The target is UDP-4-amino-4,6-dideoxy-N-acetyl-beta-L-altrosamine N-acetyltransferase from an unclassified Sulfurimonas: MTNIKLLNFTELSYELTLMVLSWRNHEKVRKYMLSQDEISLKNHLDFIEYLKTTKEKLYFLVEQNDDFIGVIDFYNFKNSSCEFGLYANPEIKLAGIGKILIESSIEYAFDILKLSSLKLEVFADNEKALGLYKSFNFKEYAQKKIDEKTLILMELNNKEKRNEDS

The starting design is a 69-residue minibinder: MKKTIAELMEELKKLMAKMKELVEKKGDPADLKEYEKYKEIMKSEIFKKSKKEAEELIEIVKSKIKELE

Predicted starting complex, target first:
């Protein structure tokens, strides 16, 4: 049996707060982020304080069977939809982490937040992530260019929520 | 000249002692809460092994000391 826990960033211990900062600043993670600059300790701490008061963003540390496997986040809530992001723990080499993170994001967005759709942005050269999103039936609806890189915009509709919001 | 992590931790401890003195003198509860936050961060095993985070916290505490002086 798989135990998945979502630990809100606003309630992390300082040990776990520093852990997720180290993951986010890891080269393997940063290269696929919209902003590839390292995040300072000060900005990370300020961001967590911001998360305590905002309704516009949700960030979770994902734990599976006592392993911290990655981060999922939700933002840009509008029209019964939101965007999400994720990054895997770059320090473990377990197969299927991406699948678990995507599944957890879909479940939270559709079953907990009751949204009608879930959107994401992924660089076209991130071929593994792109292929994985396609395997979950995310569909491309747009592209945009950022600094000579192509960003693919994808959407998954909640089939149980058709026609619920206009 | 690059400092070792042990040298950075010793420098940080001295800065934290200075900050504590200033915070206690001024008595602003928000400043005390900020001091306690940095003190708790310093207990982290991840922090103790990171020269980068030690250097960044040193700069944060230095900036706060200037603000309080």
């Amino acid at each position: 049996m798989t135990n998945i826990k979502l630990l809100n960033f606003t309630e992390l211990s300082y040990e776990l707060t520093l852990m997720v900062l180290s993951w986010r600043n890891h080269e393997k993670v940063r290269k696929y982020m919209l902003s590839q600059d390292e995040i300072s300790l000060k900005n990370h701490l300020d961001f967590i304080e911001y998360l305590k008061t905002t309704k516009e963003k949700l960030y979770f540390l994902v734990e599976q069977n006592d392993d911290f496997i990655g981060v999922i986040d939700f933002y840009n809530f509008k029209n019964s939809s939101c965007e999400f992001g994720l990054y895997a723990n770059p320090e473990i080499k377990l197969a299927g982490i991406g699948k678990i993170l995507i599944e957890s994001s879909i479940e939270y967005a559709f079953d907990i937040l009751k949204l009608s759709s879930l959107k994401l942005e992924v660089f076209a050269d991130n071929e593994k992530a792109l292929g994985l999103y396609k395997s979950f039936n995310f569909k491309e609806y747009a592209q945009k260019k950022i600094d000579e890189k192509t960003l693919i915009l994808m959407e998954l509709n909640n089939k149980e929520k058709r026609n619920e919001d206009s | 000249m690059k400092k070792t992590i042990a040298e950075l931790m010793e420098e940080l401890k001295k800065l934290m002692a200075k900050m504590k003195e200033l915070v206690e003198k001024k008595g602003d509860p928000a400043d005390l809460k900020e001091y306690e936050k940095y003190k708790e961060i310093m207990k982290s095993e991840i922090f103790k092994k990171s020269k980068k985070e030690a250097e960044e916290l040193i700069e944060i505490v230095k900036s706060k000391i200037k603000e309080l002086e």

The site comprises the target's helical residues Tyr14, Glu15, Leu18, Met19, Leu21, Leu41, Lys42, Leu45 and Glu49, with loop residues Glu38 and Ser40. All structures and binding effects here are computed rather than measured. Each candidate makes one or two substitutions in the parent, the best binder design so far.

Does p.Lys37Phe with p.Ser44Asn affect how the binder binds the target?

Result: It seems to, as predicted binding weakens greatly. In the parent, Lys37 on helix 2 rests against target Tyr14, and loop residue Ser44 hydrogen-bonds to target Glu15. The candidate cannot be placed reliably, so its contacts are unknown and neither substitution can be singled out.

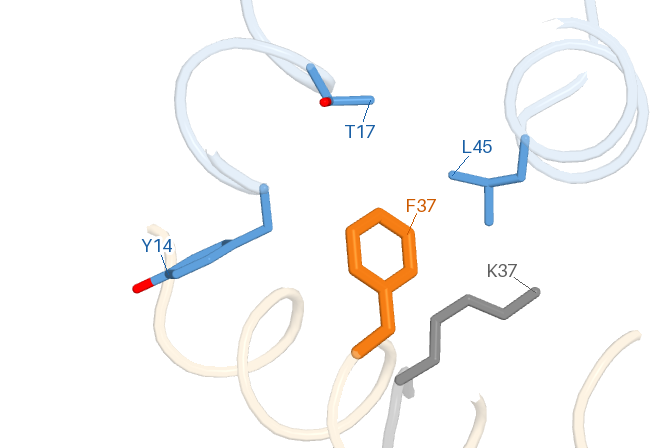
The p.Lys37Phe substitution, with the old side chain gray, the new one orange, and target Tyr14, Thr17 and Leu45 blue. Throughout, dashed lines are the polar contacts of just the one model drawn; only those that persist from model to model count as bonds in the text.

What is the predicted effect of p.Glu53Gln on binding?

Result: Positive. On helix 4, Glu53 only grazes target Leu21 and Leu41, and Gln53 adds an equally faint touch of target Leu18. The contacts explain little, but a neutral amide may sit more comfortably near leucines than a charge does. This candidate becomes the parent.

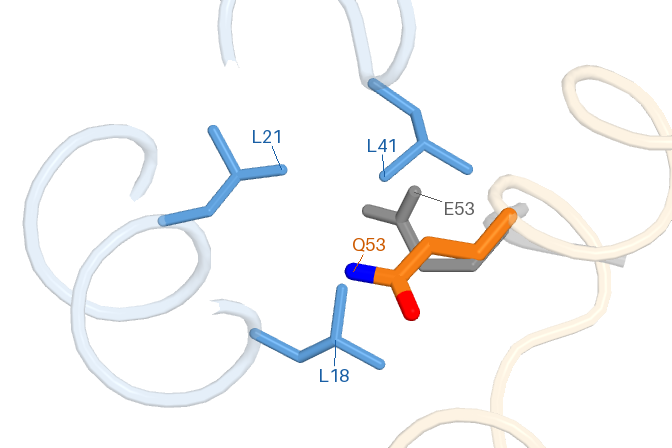
The p.Glu53Gln substitution with target Leu18, Leu21 and Leu41.

Would the p.Lys52Glu candidate bind more weakly than the parent, or more strongly?

Result: More weakly, by prediction. Lys52 on helix 4 forms a salt bridge with target Glu38. Glutamate brings a second negative charge close instead, probably turning attraction into repulsion. The parent stays.

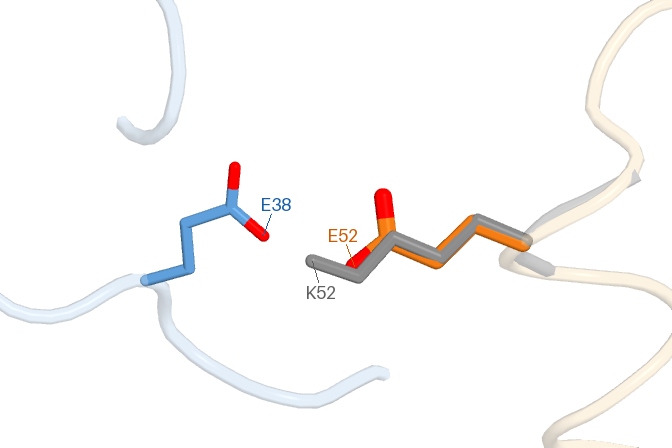
The p.Lys52Glu substitution with target Glu38.

Is the p.Glu56Tyr candidate predicted to be the better binder?

Result: No, it is predicted to be far worse. Glu56 on helix 4 lies against target Leu41 and hydrogen-bonds to its backbone. With tyrosine, no dependable binding arrangement emerges, perhaps because the bulky ring cannot reproduce that bond's geometry.

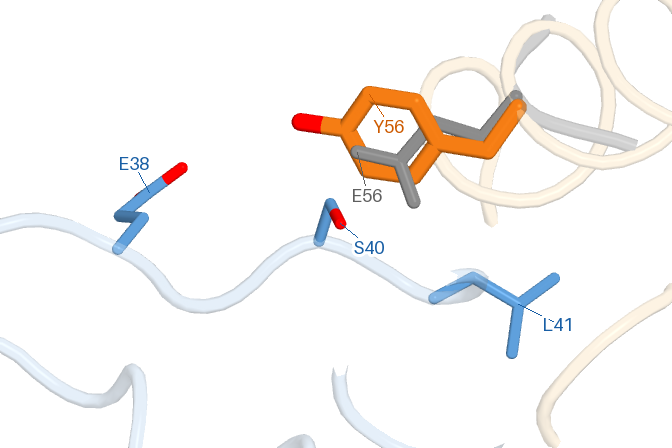
The p.Glu56Tyr candidate laid onto the parent's pose, with target Glu38, Ser40 and Leu41.

Up, down or flat: where does p.Glu40His take predicted binding?

Result: Down. Glu40 on helix 2 leans on target Tyr14, and so does the histidine. The contacts do not explain the decline, and Glu40 stays.

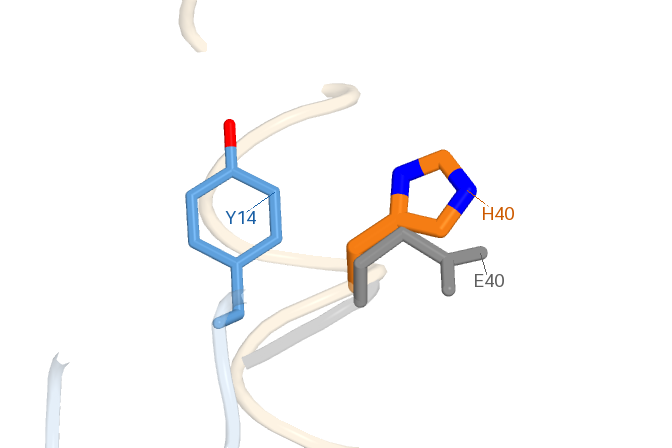
The p.Glu40His substitution with target Tyr14.

Does p.Lys52Ala make a difference to binding?

Result: It seems to, as modelled binding weakens. Alanine gives up the salt bridge to target Glu38 and makes no lasting contact of its own. Since it introduces no repelling charge, the bridge itself appears to be useful.

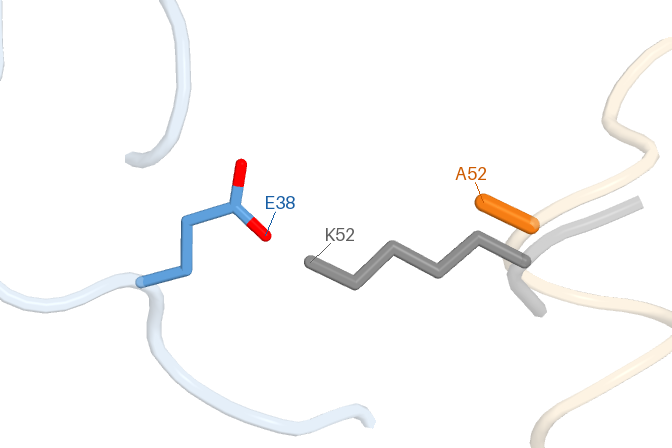
The p.Lys52Ala substitution with target Glu38.

Briefly, what is the expected effect of p.Ser44Thr with p.Gln53Leu on binding?

Result: Strongly positive. In the binder's loop, Thr44 loses serine's hydrogen bond to target Glu15 but stays against that residue and also meets target Tyr14. Leu53 settles onto target Leu41, where glutamine only brushed the leucines. Better nonpolar packing is a plausible reason, though the credit cannot be divided. Both substitutions pass into the new parent.

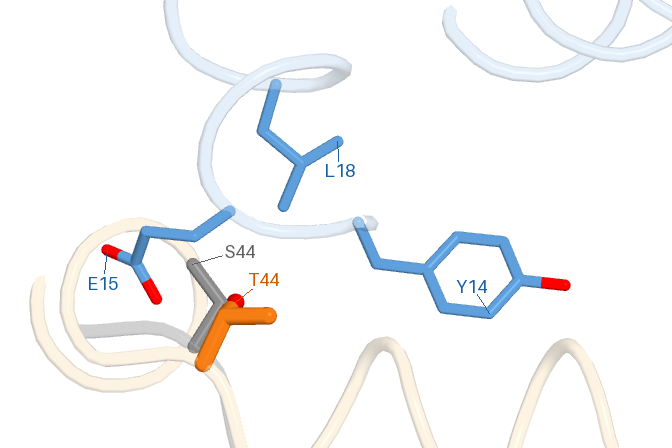
The p.Ser44Thr substitution with target Tyr14, Glu15 and Leu18.

Would p.Lys52Arg with p.Ile60Phe make binding weaker than the parent's, or stronger?

Result: Weaker, as modelled. Arg52 keeps the salt bridge to target Glu38. On helix 4, Ile60 contacts target Leu41 and Lys42, whereas Phe60 meets only Lys42, and binder Glu56 also stops packing against Leu41. Poorer coverage of that leucine may be the cost, but neither substitution is tested alone.

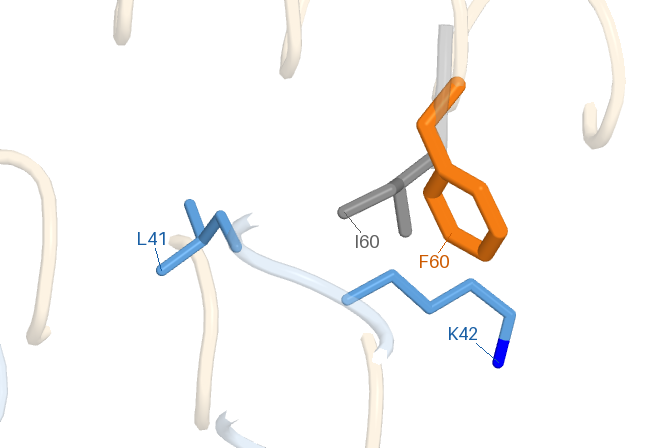
The p.Ile60Phe substitution with target Leu41 and Lys42.

Is the candidate with p.Lys37Arg and p.Ile41Thr predicted to bind better?

Result: No, it is predicted to bind worse. Binder position 37 trades target Tyr14 for a salt bridge with target Glu49. Binder position 41, also on helix 2, moves from target Tyr14 and Leu45 to Leu18 and Leu41. Binder Tyr38 and Thr44 gain target Leu45 and Leu18 respectively, but binder Glu56 and Ile60 lose their packing against target Leu41. The new contacts apparently do not make up for the old.

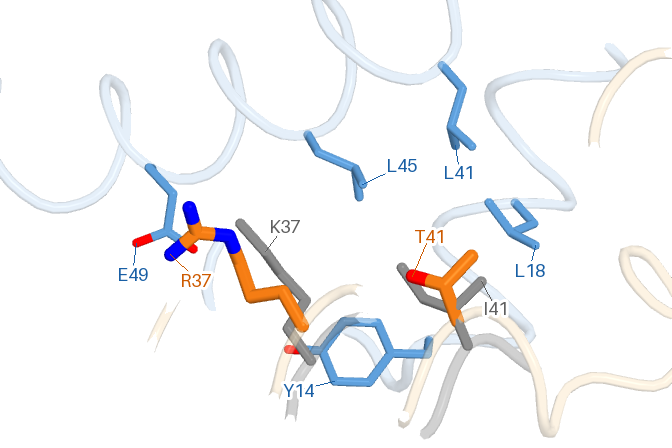
The p.Lys37Arg and p.Ile41Thr substitutions with target Tyr14, Leu18, Leu41, Leu45 and Glu49.

Does computed binding go up, go down or stay flat with p.Glu56Asp and p.Ile60Arg?

Result: Far down. The shorter Asp56 keeps the hydrogen bond to the backbone of target Leu41 but rests against target Ser40 instead. Arg60 leaves Leu41 and puts positive charge beside target Lys42, and binder Leu53 loses Leu41 too. Repulsion and lost packing probably outweigh the gains, in which binder Lys37 bridges to target Glu49 and binder Ile41 reaches target Leu18 and Leu41.

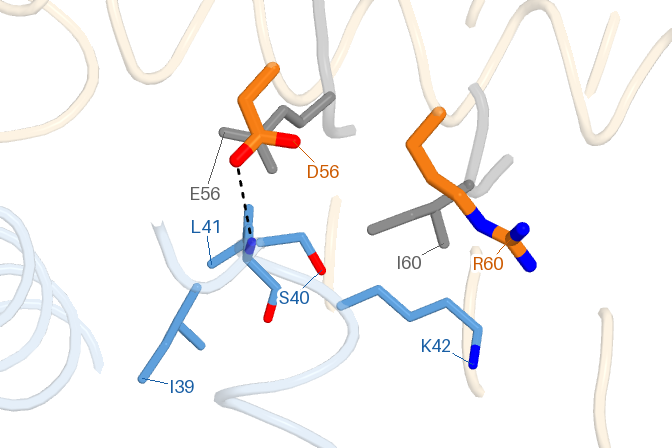
The p.Glu56Asp and p.Ile60Arg substitutions with target Ser40, Leu41 and Lys42.

Do p.Lys52Asn and p.Ile60Asp together alter binding?

Result: They seem to, as predicted binding weakens. Asn52 loses the bridge to target Glu38. Asp60 gives up isoleucine's packing against target Leu41 and Lys42, only skimming the lysine despite their opposite charges. Either loss could matter, and a new contact between binder Thr44 and target Leu18 does not appear to compensate.

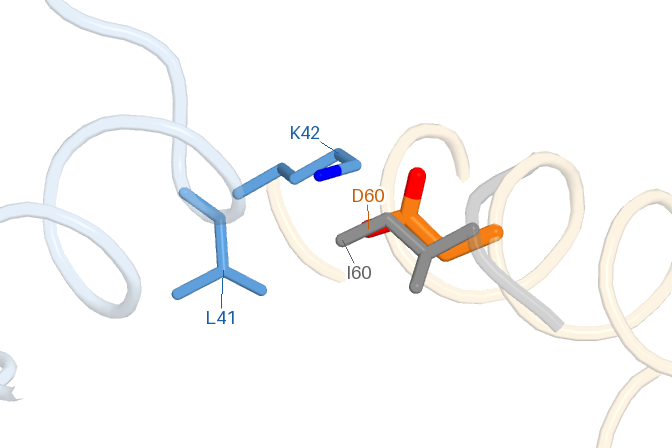
The p.Ile60Asp substitution with target Leu41 and Lys42.

In short, what is the modelled effect of p.Leu57Tyr on binding?

Result: Strongly negative. Leucine and tyrosine at this helix 4 position both contact target Leu41. With tyrosine, however, binder Ile60 loses Leu41 and binder Glu56 gains target Ser40, suggesting that the larger ring disturbs its neighbours' fit.

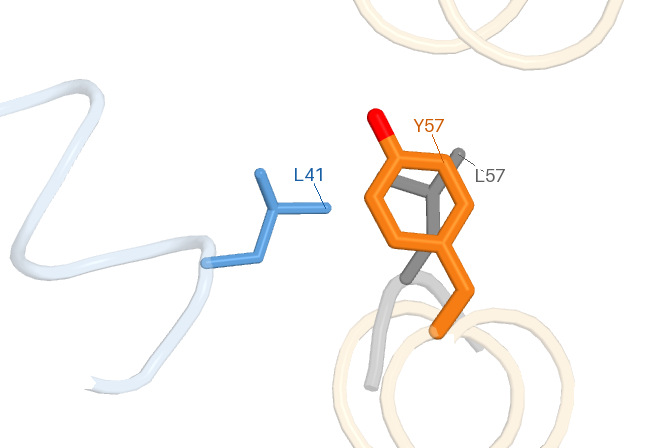
The p.Leu57Tyr substitution with target Leu41.

Would a candidate with p.Thr44Tyr and p.Glu45Tyr bind more weakly or more strongly than the parent?

Result: Much more weakly, by prediction. Tyr44 contacts target Tyr14 and Glu15, as threonine does. On helix 3, however, the backbone hydrogen bonds from binder positions 45 and 46 to Glu15 vanish, and Tyr45 finds no stable partner. That loss may explain the drop, despite a new contact from binder Ile41 to target Leu18.

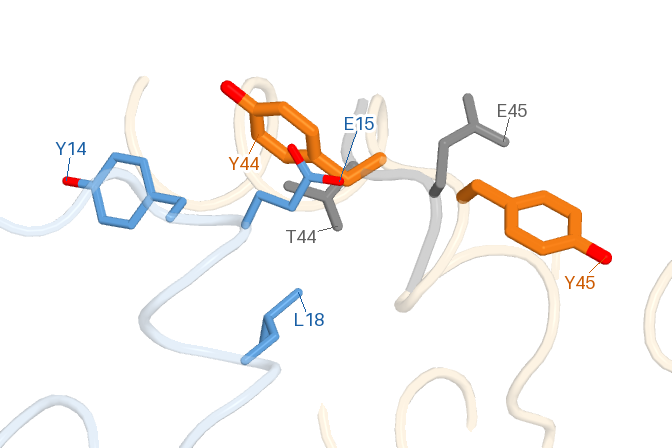
The p.Thr44Tyr and p.Glu45Tyr substitutions with target Tyr14, Glu15 and Leu18.

Is p.Phe47Glu predicted to give the better binder?

Result: No, the prediction is far worse. Phe47 on helix 3 covers target Leu18, while the glutamate candidate has no trustworthy placement. A charged group is probably a poor replacement for an aromatic ring against this nonpolar surface.

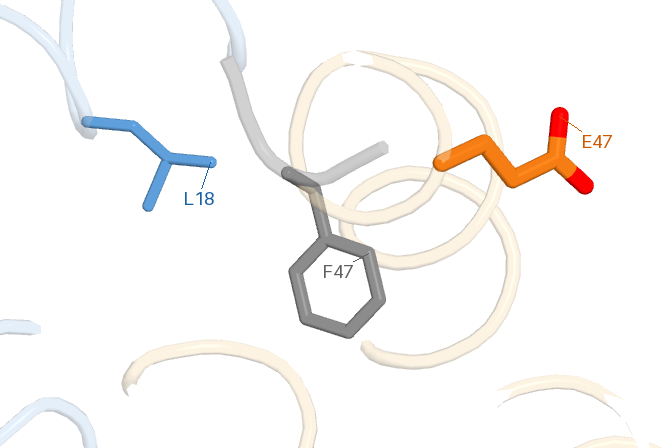
The p.Phe47Glu candidate laid onto the parent's pose, with target Leu18.

Up, down or flat: how does expected binding respond to p.Thr44Tyr with p.Leu53Ile?

Result: Sharply down. Ile53 scarcely reaches target Leu41, which leucine packs against. Tyr44 retains target Tyr14 and Glu15, but binder Glu45 and Ile46 lose their backbone bonds to Glu15. Both Tyr44 candidates lose these bonds, which points to the ring without proving it responsible.

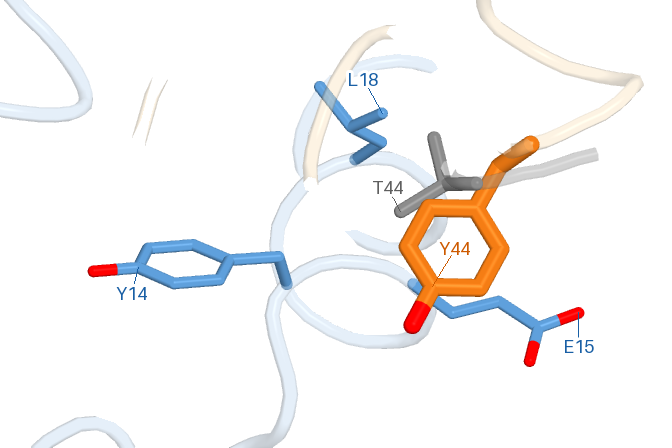
The p.Thr44Tyr substitution with target Tyr14, Glu15 and Leu18.

Does p.Thr44Arg with p.Ile46Val change binding?

Result: It seems to, as computed binding weakens greatly. Arg44 keeps threonine's partners and adds target Leu18. Val46 retains the backbone bond and its contacts with target Glu15 and Leu18, but no longer reaches target Met19. The shorter valine, the long charged arginine or both could be responsible.

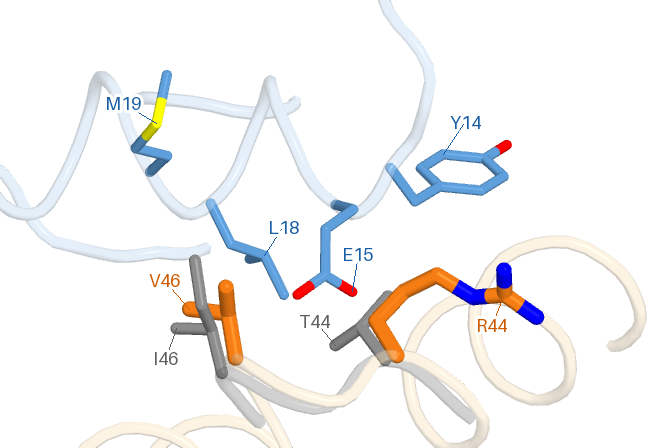
The p.Thr44Arg and p.Ile46Val substitutions with target Tyr14, Glu15, Leu18 and Met19.

The best design overall carries p.Ser44Thr and p.Glu53Leu, the latter by way of glutamine, and is predicted to bind far better than the start: MKKTIAELMEELKKLMAKMKELVEKKGDPADLKEYEKYKEIMKTEIFKKSKKLAEELIEIVKSKIKELE

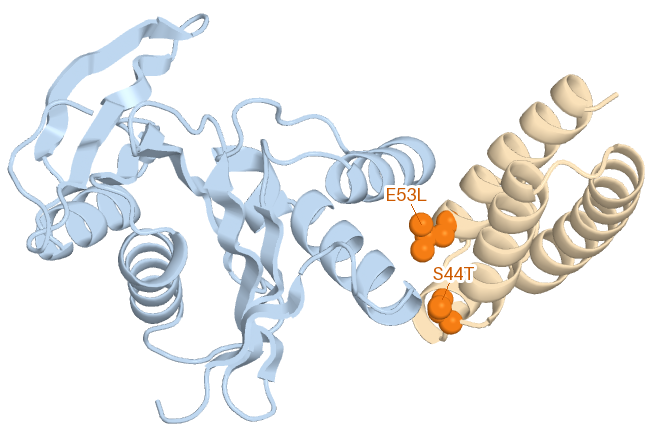
The final complex, with the target pale blue, the binder pale orange and the side chains that differ from the start as orange spheres.

For this target, the predictions favor surrounding its Leu41 with aliphatic side chains, namely binder Leu53, Leu57 and Ile60. Alongside them, they favor binder Glu56 to bond with that leucine's backbone and binder Lys52 to pair with target Glu38.

Across the site, the favored design sets binder Lys37, Glu40, Ile41 and a compact Thr44 against target Tyr14. The backbone at binder positions 45 and 46 bonds to target Glu15, while nonpolar Ile46 and Phe47 together cover target Leu18 and Met19.

The predictions discourage tyrosine at binder positions 56 and 57, glutamate at 47, histidine at 40 and removing the positive charge at 52. Large residues at 44 and aromatic or charged ones at 60 also look unfavorable, though that evidence comes only from paired substitutions.